Designing a minibinder for acylphosphatase-1

The starting design is a helical minibinder of 77 residues, modelled against loops and a short helical stretch of its target, acylphosphatase-1.

Target sequence: MAGSEGLMSVDYEVSGRVQGVFFRKYTQSEAKRLGLVGWVRNTSHGTVQGQAQGPAARVRELQEWLRKIGSPQSRISRAEFTNEKEIAALEHTDFQIRK

Starting design: QGLSKFNVPISEEHRKALIDAFNDIEDEVKDFKKYKRLAFKYAKDYAEKHGLTYLIEEAGLSEDNIVDFLTYLNSLQ

The predicted pose of the binder on its target:
Amino acid sequence: MAGSEGLMSVDYEVSGRVQGVFFRKYTQSEAKRLGLVGWVRNTSHGTVQGQAQGPAARVRELQEWLRKIGSPQSRISRAEFTNEKEIAALEHTDFQIRK
Amino acid sequence: QGLSKFNVPISEEHRKALIDAFNDIEDEVKDFKKYKRLAFKYAKDYAEKHGLTYLIEEAGLSEDNIVDFLTYLNSLQ
Repeated sequence: MAGSEGLMSVDYEVSGRVQGVFFRKYTQSEAKRLGLVGWVRNTSHGTVQGQAQGPAARVRELQEWLRKIGSPQSRISRAEFTNEKEIAALEHTDFQIRK
Repeated sequence: QGLSKFNVPISEEHRKALIDAFNDIEDEVKDFKKYKRLAFKYAKDYAEKHGLTYLIEEAGLSEDNIVDFLTYLNSLQ
């Protein structure tokens, strides 16, 4: 009840030892556990990037997971977040791994 | 021991080909041990085919450090 959560959207990019360690699959699993929608992909420059949308508190939980936890074999050097904004409606229906 | 083992030259063509293959293998398998085995097998075969055997013989590329190698390749931009 305290403060409507509102829906939030954030773009993210994670650097470090994040490719070849199943980072995308674990990100998808964590996002789904939190009830978030969006997507995640490996970039051609060695990072993992994507977008997450949902209730603001849950988006913040995913951000913390991306900063501090990641997949079991990953080593996160940096998690960068951009385009943080309140949105009127979700723009995705699931959380997908993209090419 | 604290120094990168992979400070070796590699062309942009070979870098991109190996990175793409490692990512494709990751998409196909669900087990990290199997991923490392298949990625190393691919890299070894690739090195033999393209005259890059120094990656194995001199740089010490192996199943155990294949993810570190991928990280190195990505660092080269």

In binder helix 1, D24, E26 and D27 form salt bridges with the target's R24 and K99. From helix 2, F32 and Y35 lie against the target's G20 to F22 loop, while helix 4 meets target R17, Q19 and G46. All structures are computed, and every verdict on binding comes from a prediction of the interface, not a measurement. Each mutant is built on and compared with the working design, the best so far.

1. Problem: What follows from changing V to Q at position 67, in helix 4? Solution: Predicted affinity decreases sharply. Both side chains rest against target R17, but a compact nonpolar valine may suit the arginine's hydrocarbon stem better than a polar amide does.

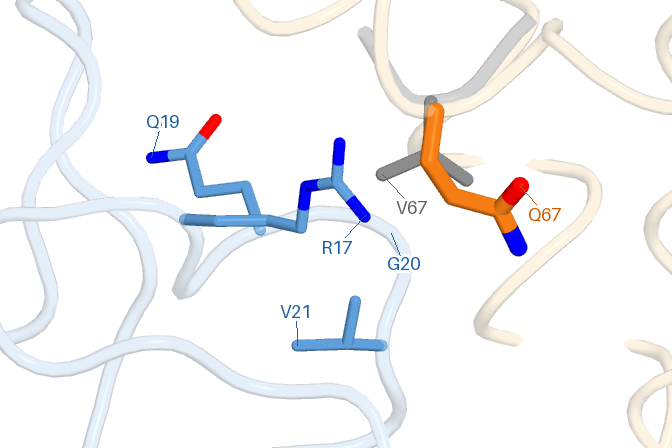
V to Q at position 67 near target R17 and Q19, with the old side chain gray, the new orange and target residues blue. These views use one predicted model apiece and draw its polar contacts as dashes; a bond that most other predictions lack is treated as absent in the text.

2. Problem: What if helix 1 takes N to T at position 23, E to K at 26 and D to I at 27? Solution: This is a much poorer predicted binder, with no reliable placement. E26 and D27 both pair with target R24, and D27 also with K99, so losing these acids plausibly matters, though no change is isolated.

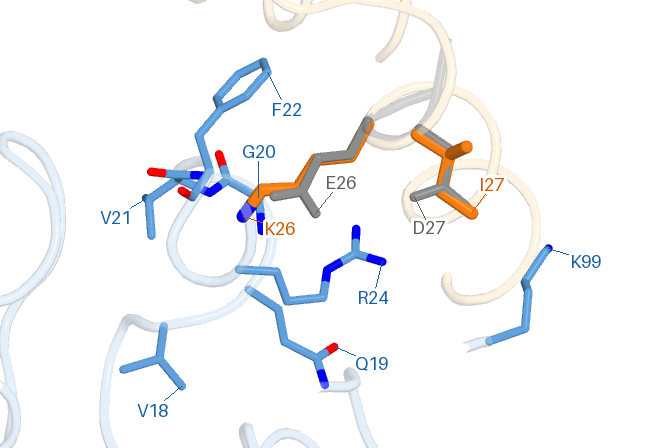
E to K at 26 and D to I at 27, overlaid on the earlier pose beside target R24 and K99.

3. Problem: How does E to Y at position 26 fare with D to N at 31 and L to M at 70? Solution: Predicted affinity falls steeply, and the pose becomes uncertain. Binder D31 only grazes the target and L70 leans on target Q19, whereas E26 holds a salt bridge and hydrogen bonds, making it the likeliest loss.

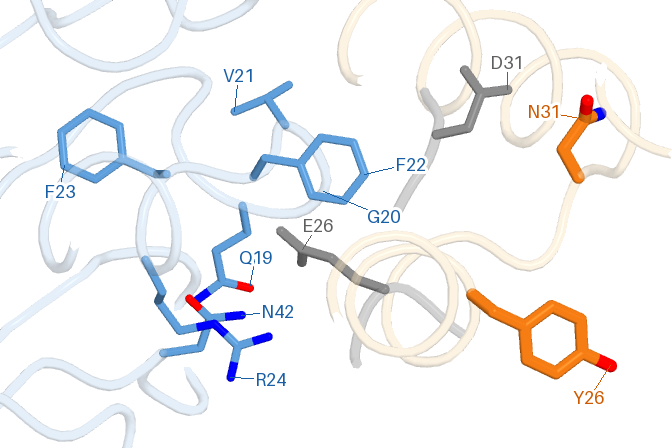
E to Y at 26 and D to N at 31, with target F22 and R24.

4. Problem: Suppose helix 4 takes V to Y at position 67, L to S at 70 and N to H at 74? Solution: A far poorer predicted binder results, with no trustworthy pose. The original side chains cover target R17, Q19 and G46, with N74 hydrogen bonding to Q19; any of these contacts could be at stake.

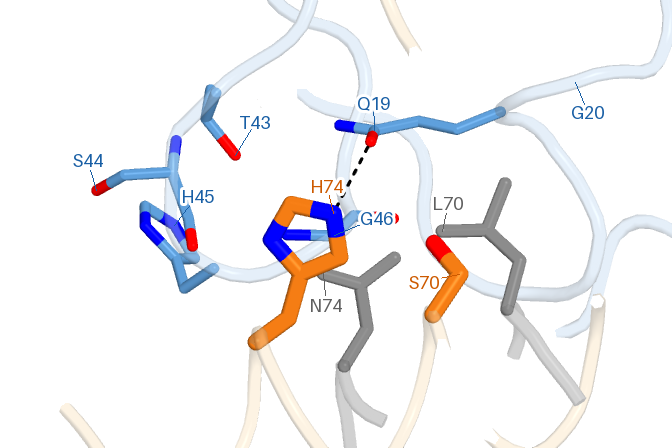
N to H at 74 and L to S at 70, with target Q19 and G46.

5. Problem: What about D to L at position 31, F to S at 32 and L to T at 70? Solution: Predicted affinity decreases greatly, and the placement is doubtful. Binder F32 nestles against target V21, F22 and Q73, a surface that little serine probably cannot cover, although the other changes may contribute.

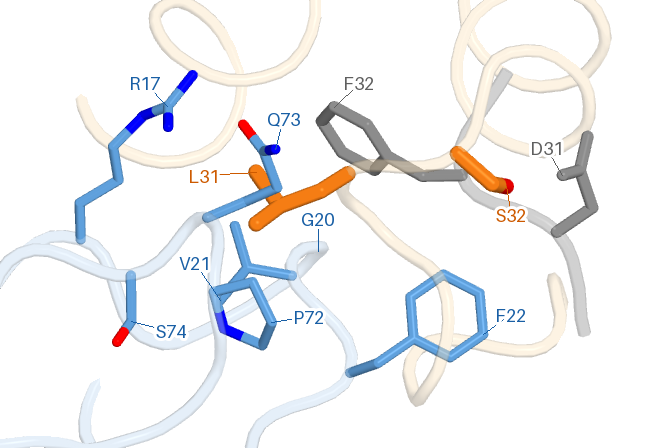
F to S at 32 and D to L at 31, overlaid on the earlier pose beside target V21, F22 and Q73.

6. Problem: Where do Y to F at position 35, L to F at 70 and T to N at 71 lead? Solution: Predicted affinity decreases. Binder F35 retains its contacts with target G20 and F22, F70 reaches G20 as well as Q19, and N71 meets R17 and hydrogen bonds to Q19's backbone. These added contacts leave the decline unexplained.

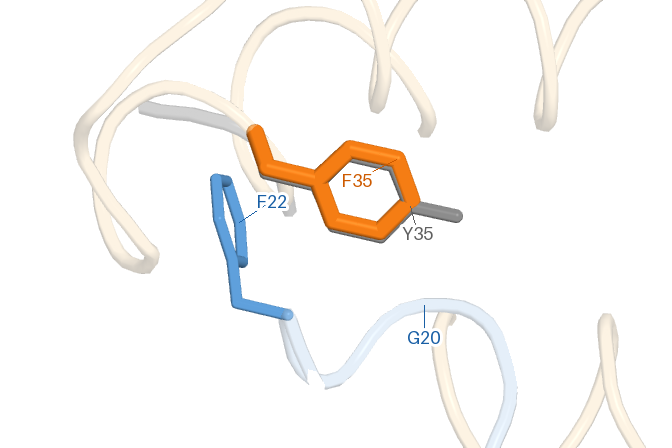
Y to F at 35, with target G20 and F22.

7. Problem: What does E to R at position 26 do alone? Solution: The mutant is a much poorer predicted binder and cannot be placed reliably. Glutamate pairs with target R24 and hydrogen bonds to the backbone of G20 and F22. Arginine presumably cannot replace this network, and it brings like charges together.

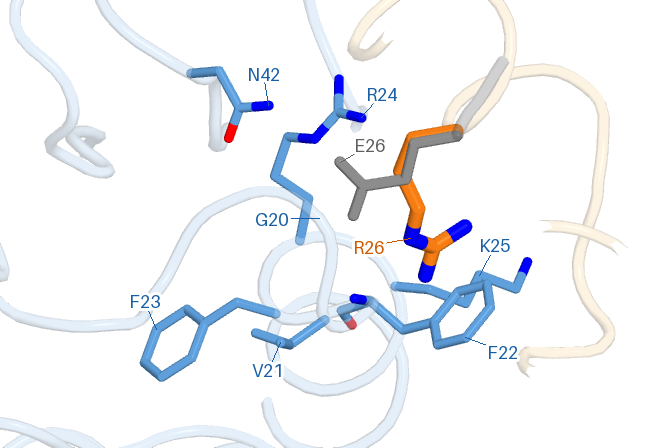
E to R at 26, with target G20, F22 and R24.

8. Problem: And V to I at position 29, in the loop after helix 1? Solution: Predicted affinity goes down. Valine just brushes target F22, while the isoleucine makes a backbone hydrogen bond to target K25. That exchange offers no clear explanation.

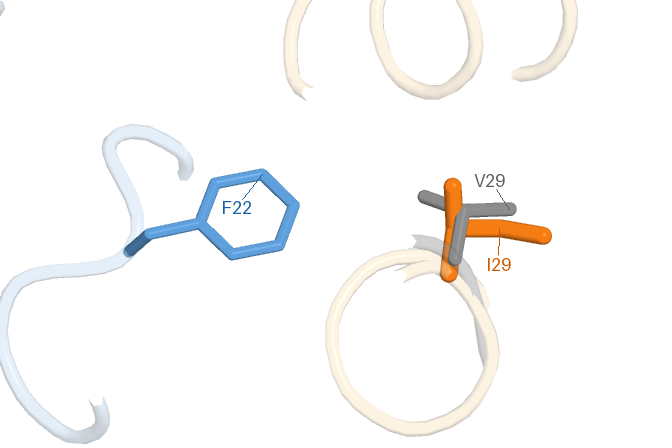
V to I at 29, with target F22.

9. Problem: What comes of K to A at position 16, L to F at 70 and N to R at 74? Solution: Predicted affinity drops heavily, and no pose is dependable. Binder K16 has no lasting target contact, so suspicion falls on replacing L70 and N74 with bulkier residues beside target Q19.

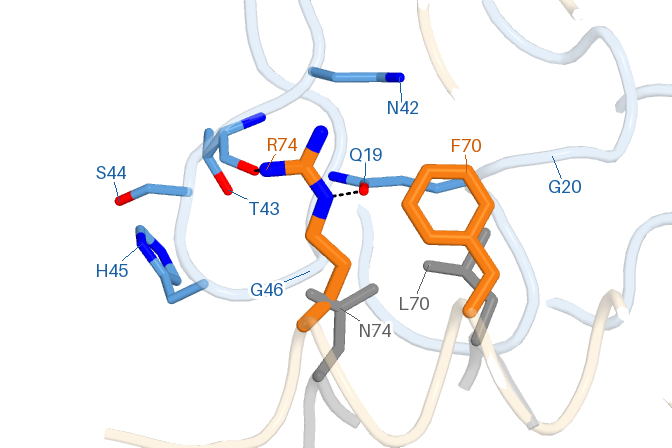
N to R at 74 and L to F at 70, with target Q19 and G46.

10. Problem: How does E to Y at position 26 behave by itself? Solution: It gives a far poorer predicted binder of uncertain placement. Tyrosine is neutral, so repulsion from target R24 is not needed for such a decline; losing the carboxylate and adding bulk may suffice.

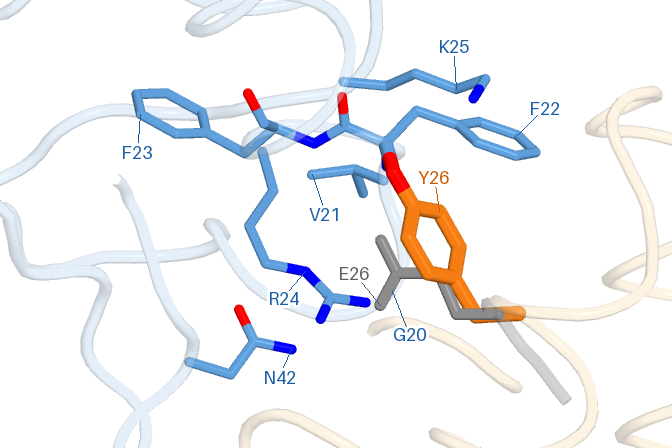
E to Y at 26, with target G20, F22 and R24.

11. Problem: What happens with E to M at position 26? Solution: Predicted affinity decreases sharply, again without a reliable pose. Methionine is flexible and nearer glutamate in size, which points to the missing salt bridge and hydrogen bonds more than to crowding.

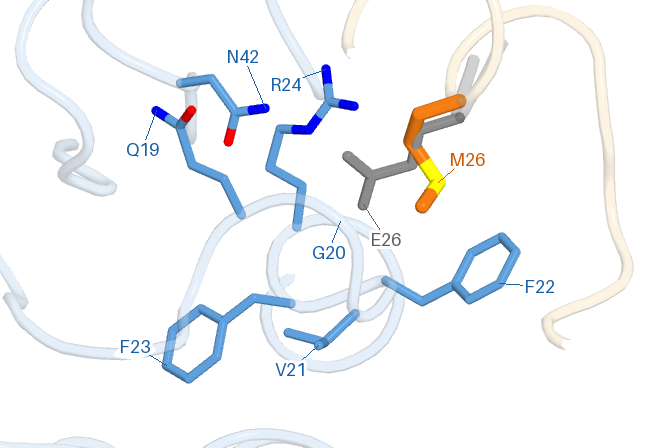
E to M at 26, with target G20, F22 and R24.

12. Problem: What of D to W at position 24, E to W at 26 and Y to S at 35? Solution: The result is a much poorer predicted binder whose position is unresolved. It gives up the acids facing target K99 and R24, along with a ring against G20 and F22, and these effects cannot be separated.

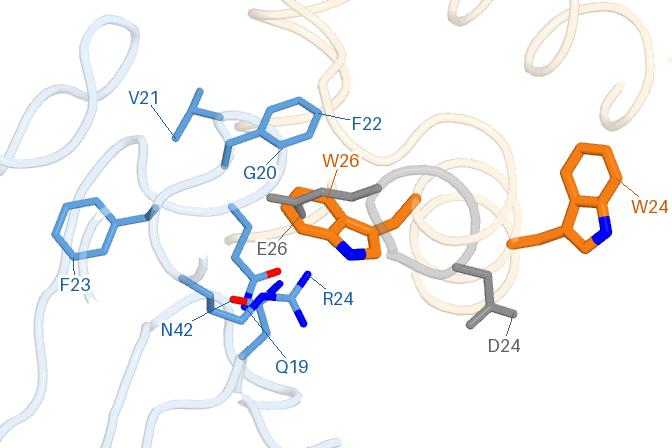
E to W at 26 and D to W at 24, overlaid on the earlier pose beside target F22 and R24.

13. Problem: Which way does V to I at position 67 go? Solution: Predicted affinity decreases, though less than with glutamine. Isoleucine stays against target R17 and also touches G20. Nonpolar character seems helpful here, but the extra carbon may fit less comfortably.

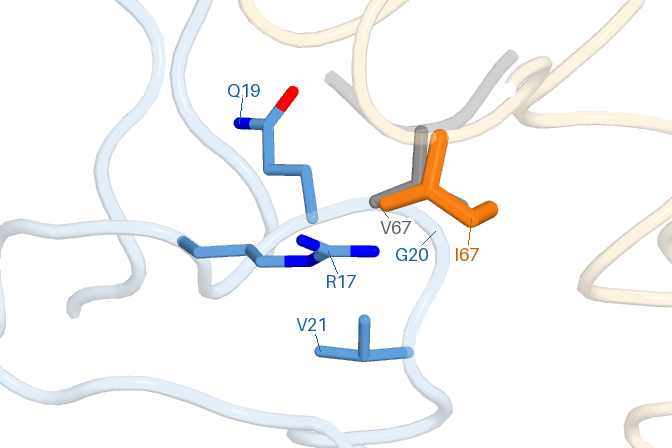
V to I at 67, with target R17 and G20.

14. Problem: Suppose we combine D to K at position 24, Y to F at 35 and V to G at 67? Solution: Predicted affinity decreases greatly, leaving the pose in doubt. Lysine reverses the charge facing target K99, and glycine removes the side chain against target R17. Either could be responsible.

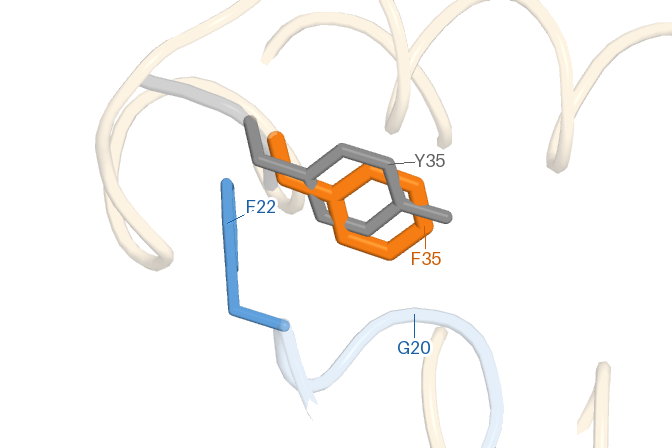
Y to F at 35, with target G20 and F22.

15. Problem: What does Y to F at position 35 do on its own? Solution: Predicted affinity increases, and this mutant becomes the working design. The ring still lies on target G20 and F22, so perhaps this largely nonpolar spot is better served without a hydroxyl. The declines in mutants 6 and 14 therefore probably stem from their other changes.

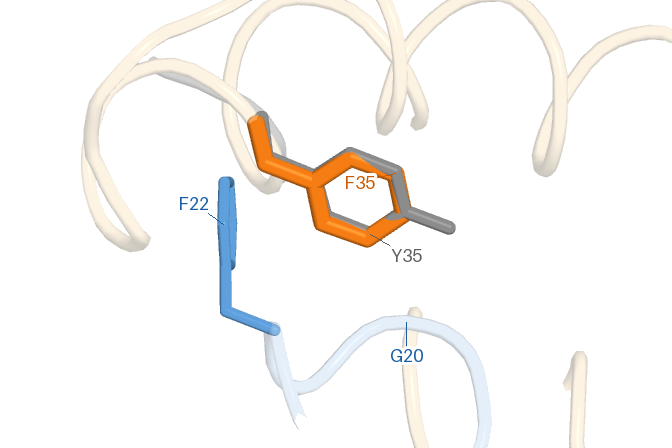
Y to F at 35, with target G20 and F22.

16. Problem: How do E to K at position 26, V to F at 29 and F to M at 32 fare? Solution: They make a far poorer predicted binder with no convincing placement. In the working design, V29 and F32 both rest on target F22, and V29's backbone bonds to K25. Disturbing them may matter, but losing E26 could be enough.

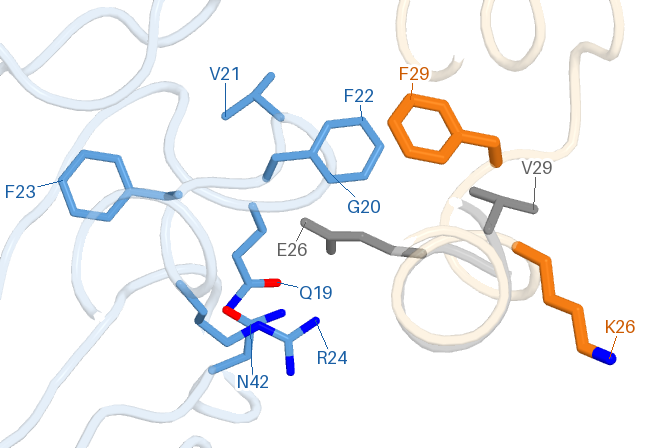
E to K at 26 and V to F at 29, with target F22 and R24.

17. Problem: What follows from K to S at position 30, V to F at 67 and N to R at 74? Solution: Predicted affinity falls steeply, and the pose is unreliable. Binder K30 hardly meets the target, so the likelier causes are a bulky ring at target R17 and the loss of N74's amide at Q19.

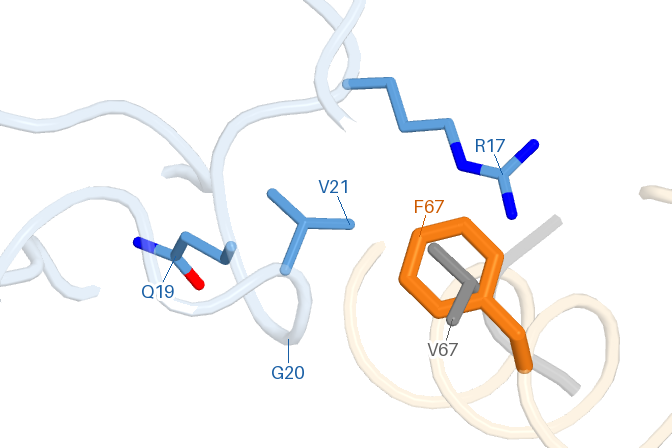
V to F at 67, with target R17 and Q19.

18. Problem: What about P to K at position 9, E to D at 12 and K to G at 30? Solution: This is a better predicted binder, and all three changes join the working design. Positions 9 and 12 stay without persistent target contact, and loop position 30 still only skims target F22 and K25. The contacts neither explain the gain nor single out a change.

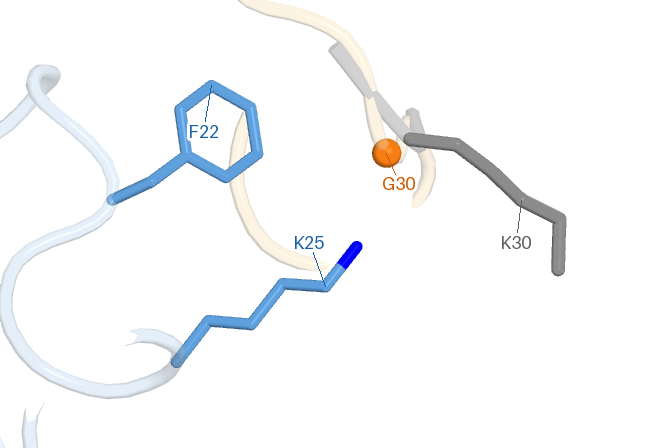
K to G at 30, with target F22 and K25.

19. Problem: Where do N to R at position 23, V to T at 29 and F to Y at 35 lead? Solution: Predicted affinity decreases. The working design's N23 hydrogen bonds to target N42, which arginine scarcely reaches, while T29 only brushes target F22 and K25. That lost bond and the restored hydroxyl at 35 may both contribute.

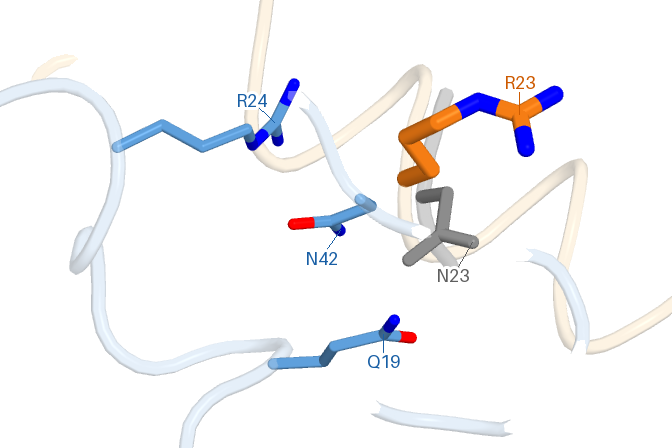
N to R at 23, with target Q19, R24 and N42.

The best design overall is mutant 18, a far better predicted binder than the start, with a confidently modelled interface. It carries P to K at position 9, E to D at 12, K to G at 30 and Y to F at 35.

Final design: QGLSKFNVKISDEHRKALIDAFNDIEDEVGDFKKFKRLAFKYAKDYAEKHGLTYLIEEAGLSEDNIVDFLTYLNSLQ

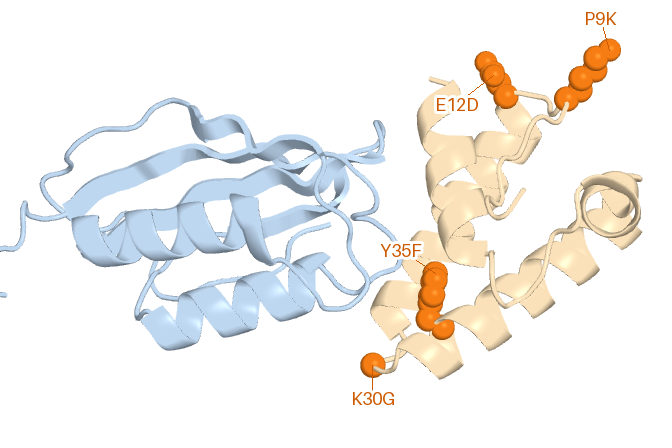
The final complex, with the target pale blue, the binder pale orange and side chains that differ from the start as orange spheres.

For this target, the predictions most clearly favor glutamate at binder position 26, where it bonds to target R24 and the backbone of G20 and F22. They also favor phenylalanine over tyrosine at 35, and valine at 67 against target R17 and at 29 near F22.

Other modelled contacts are not tested singly. Binder F32 supplies a ring against target V21, F22 and Q73, the acids D27 and D68 pair with target R24, K99 and R17, and L70 covers target Q19. The amides of binder N23 and N74 bond to target N42 and Q19, respectively. The predictions argue against neutral or positive residues at 26, larger side chains at 67, and assuming that extra contacts mean tighter binding.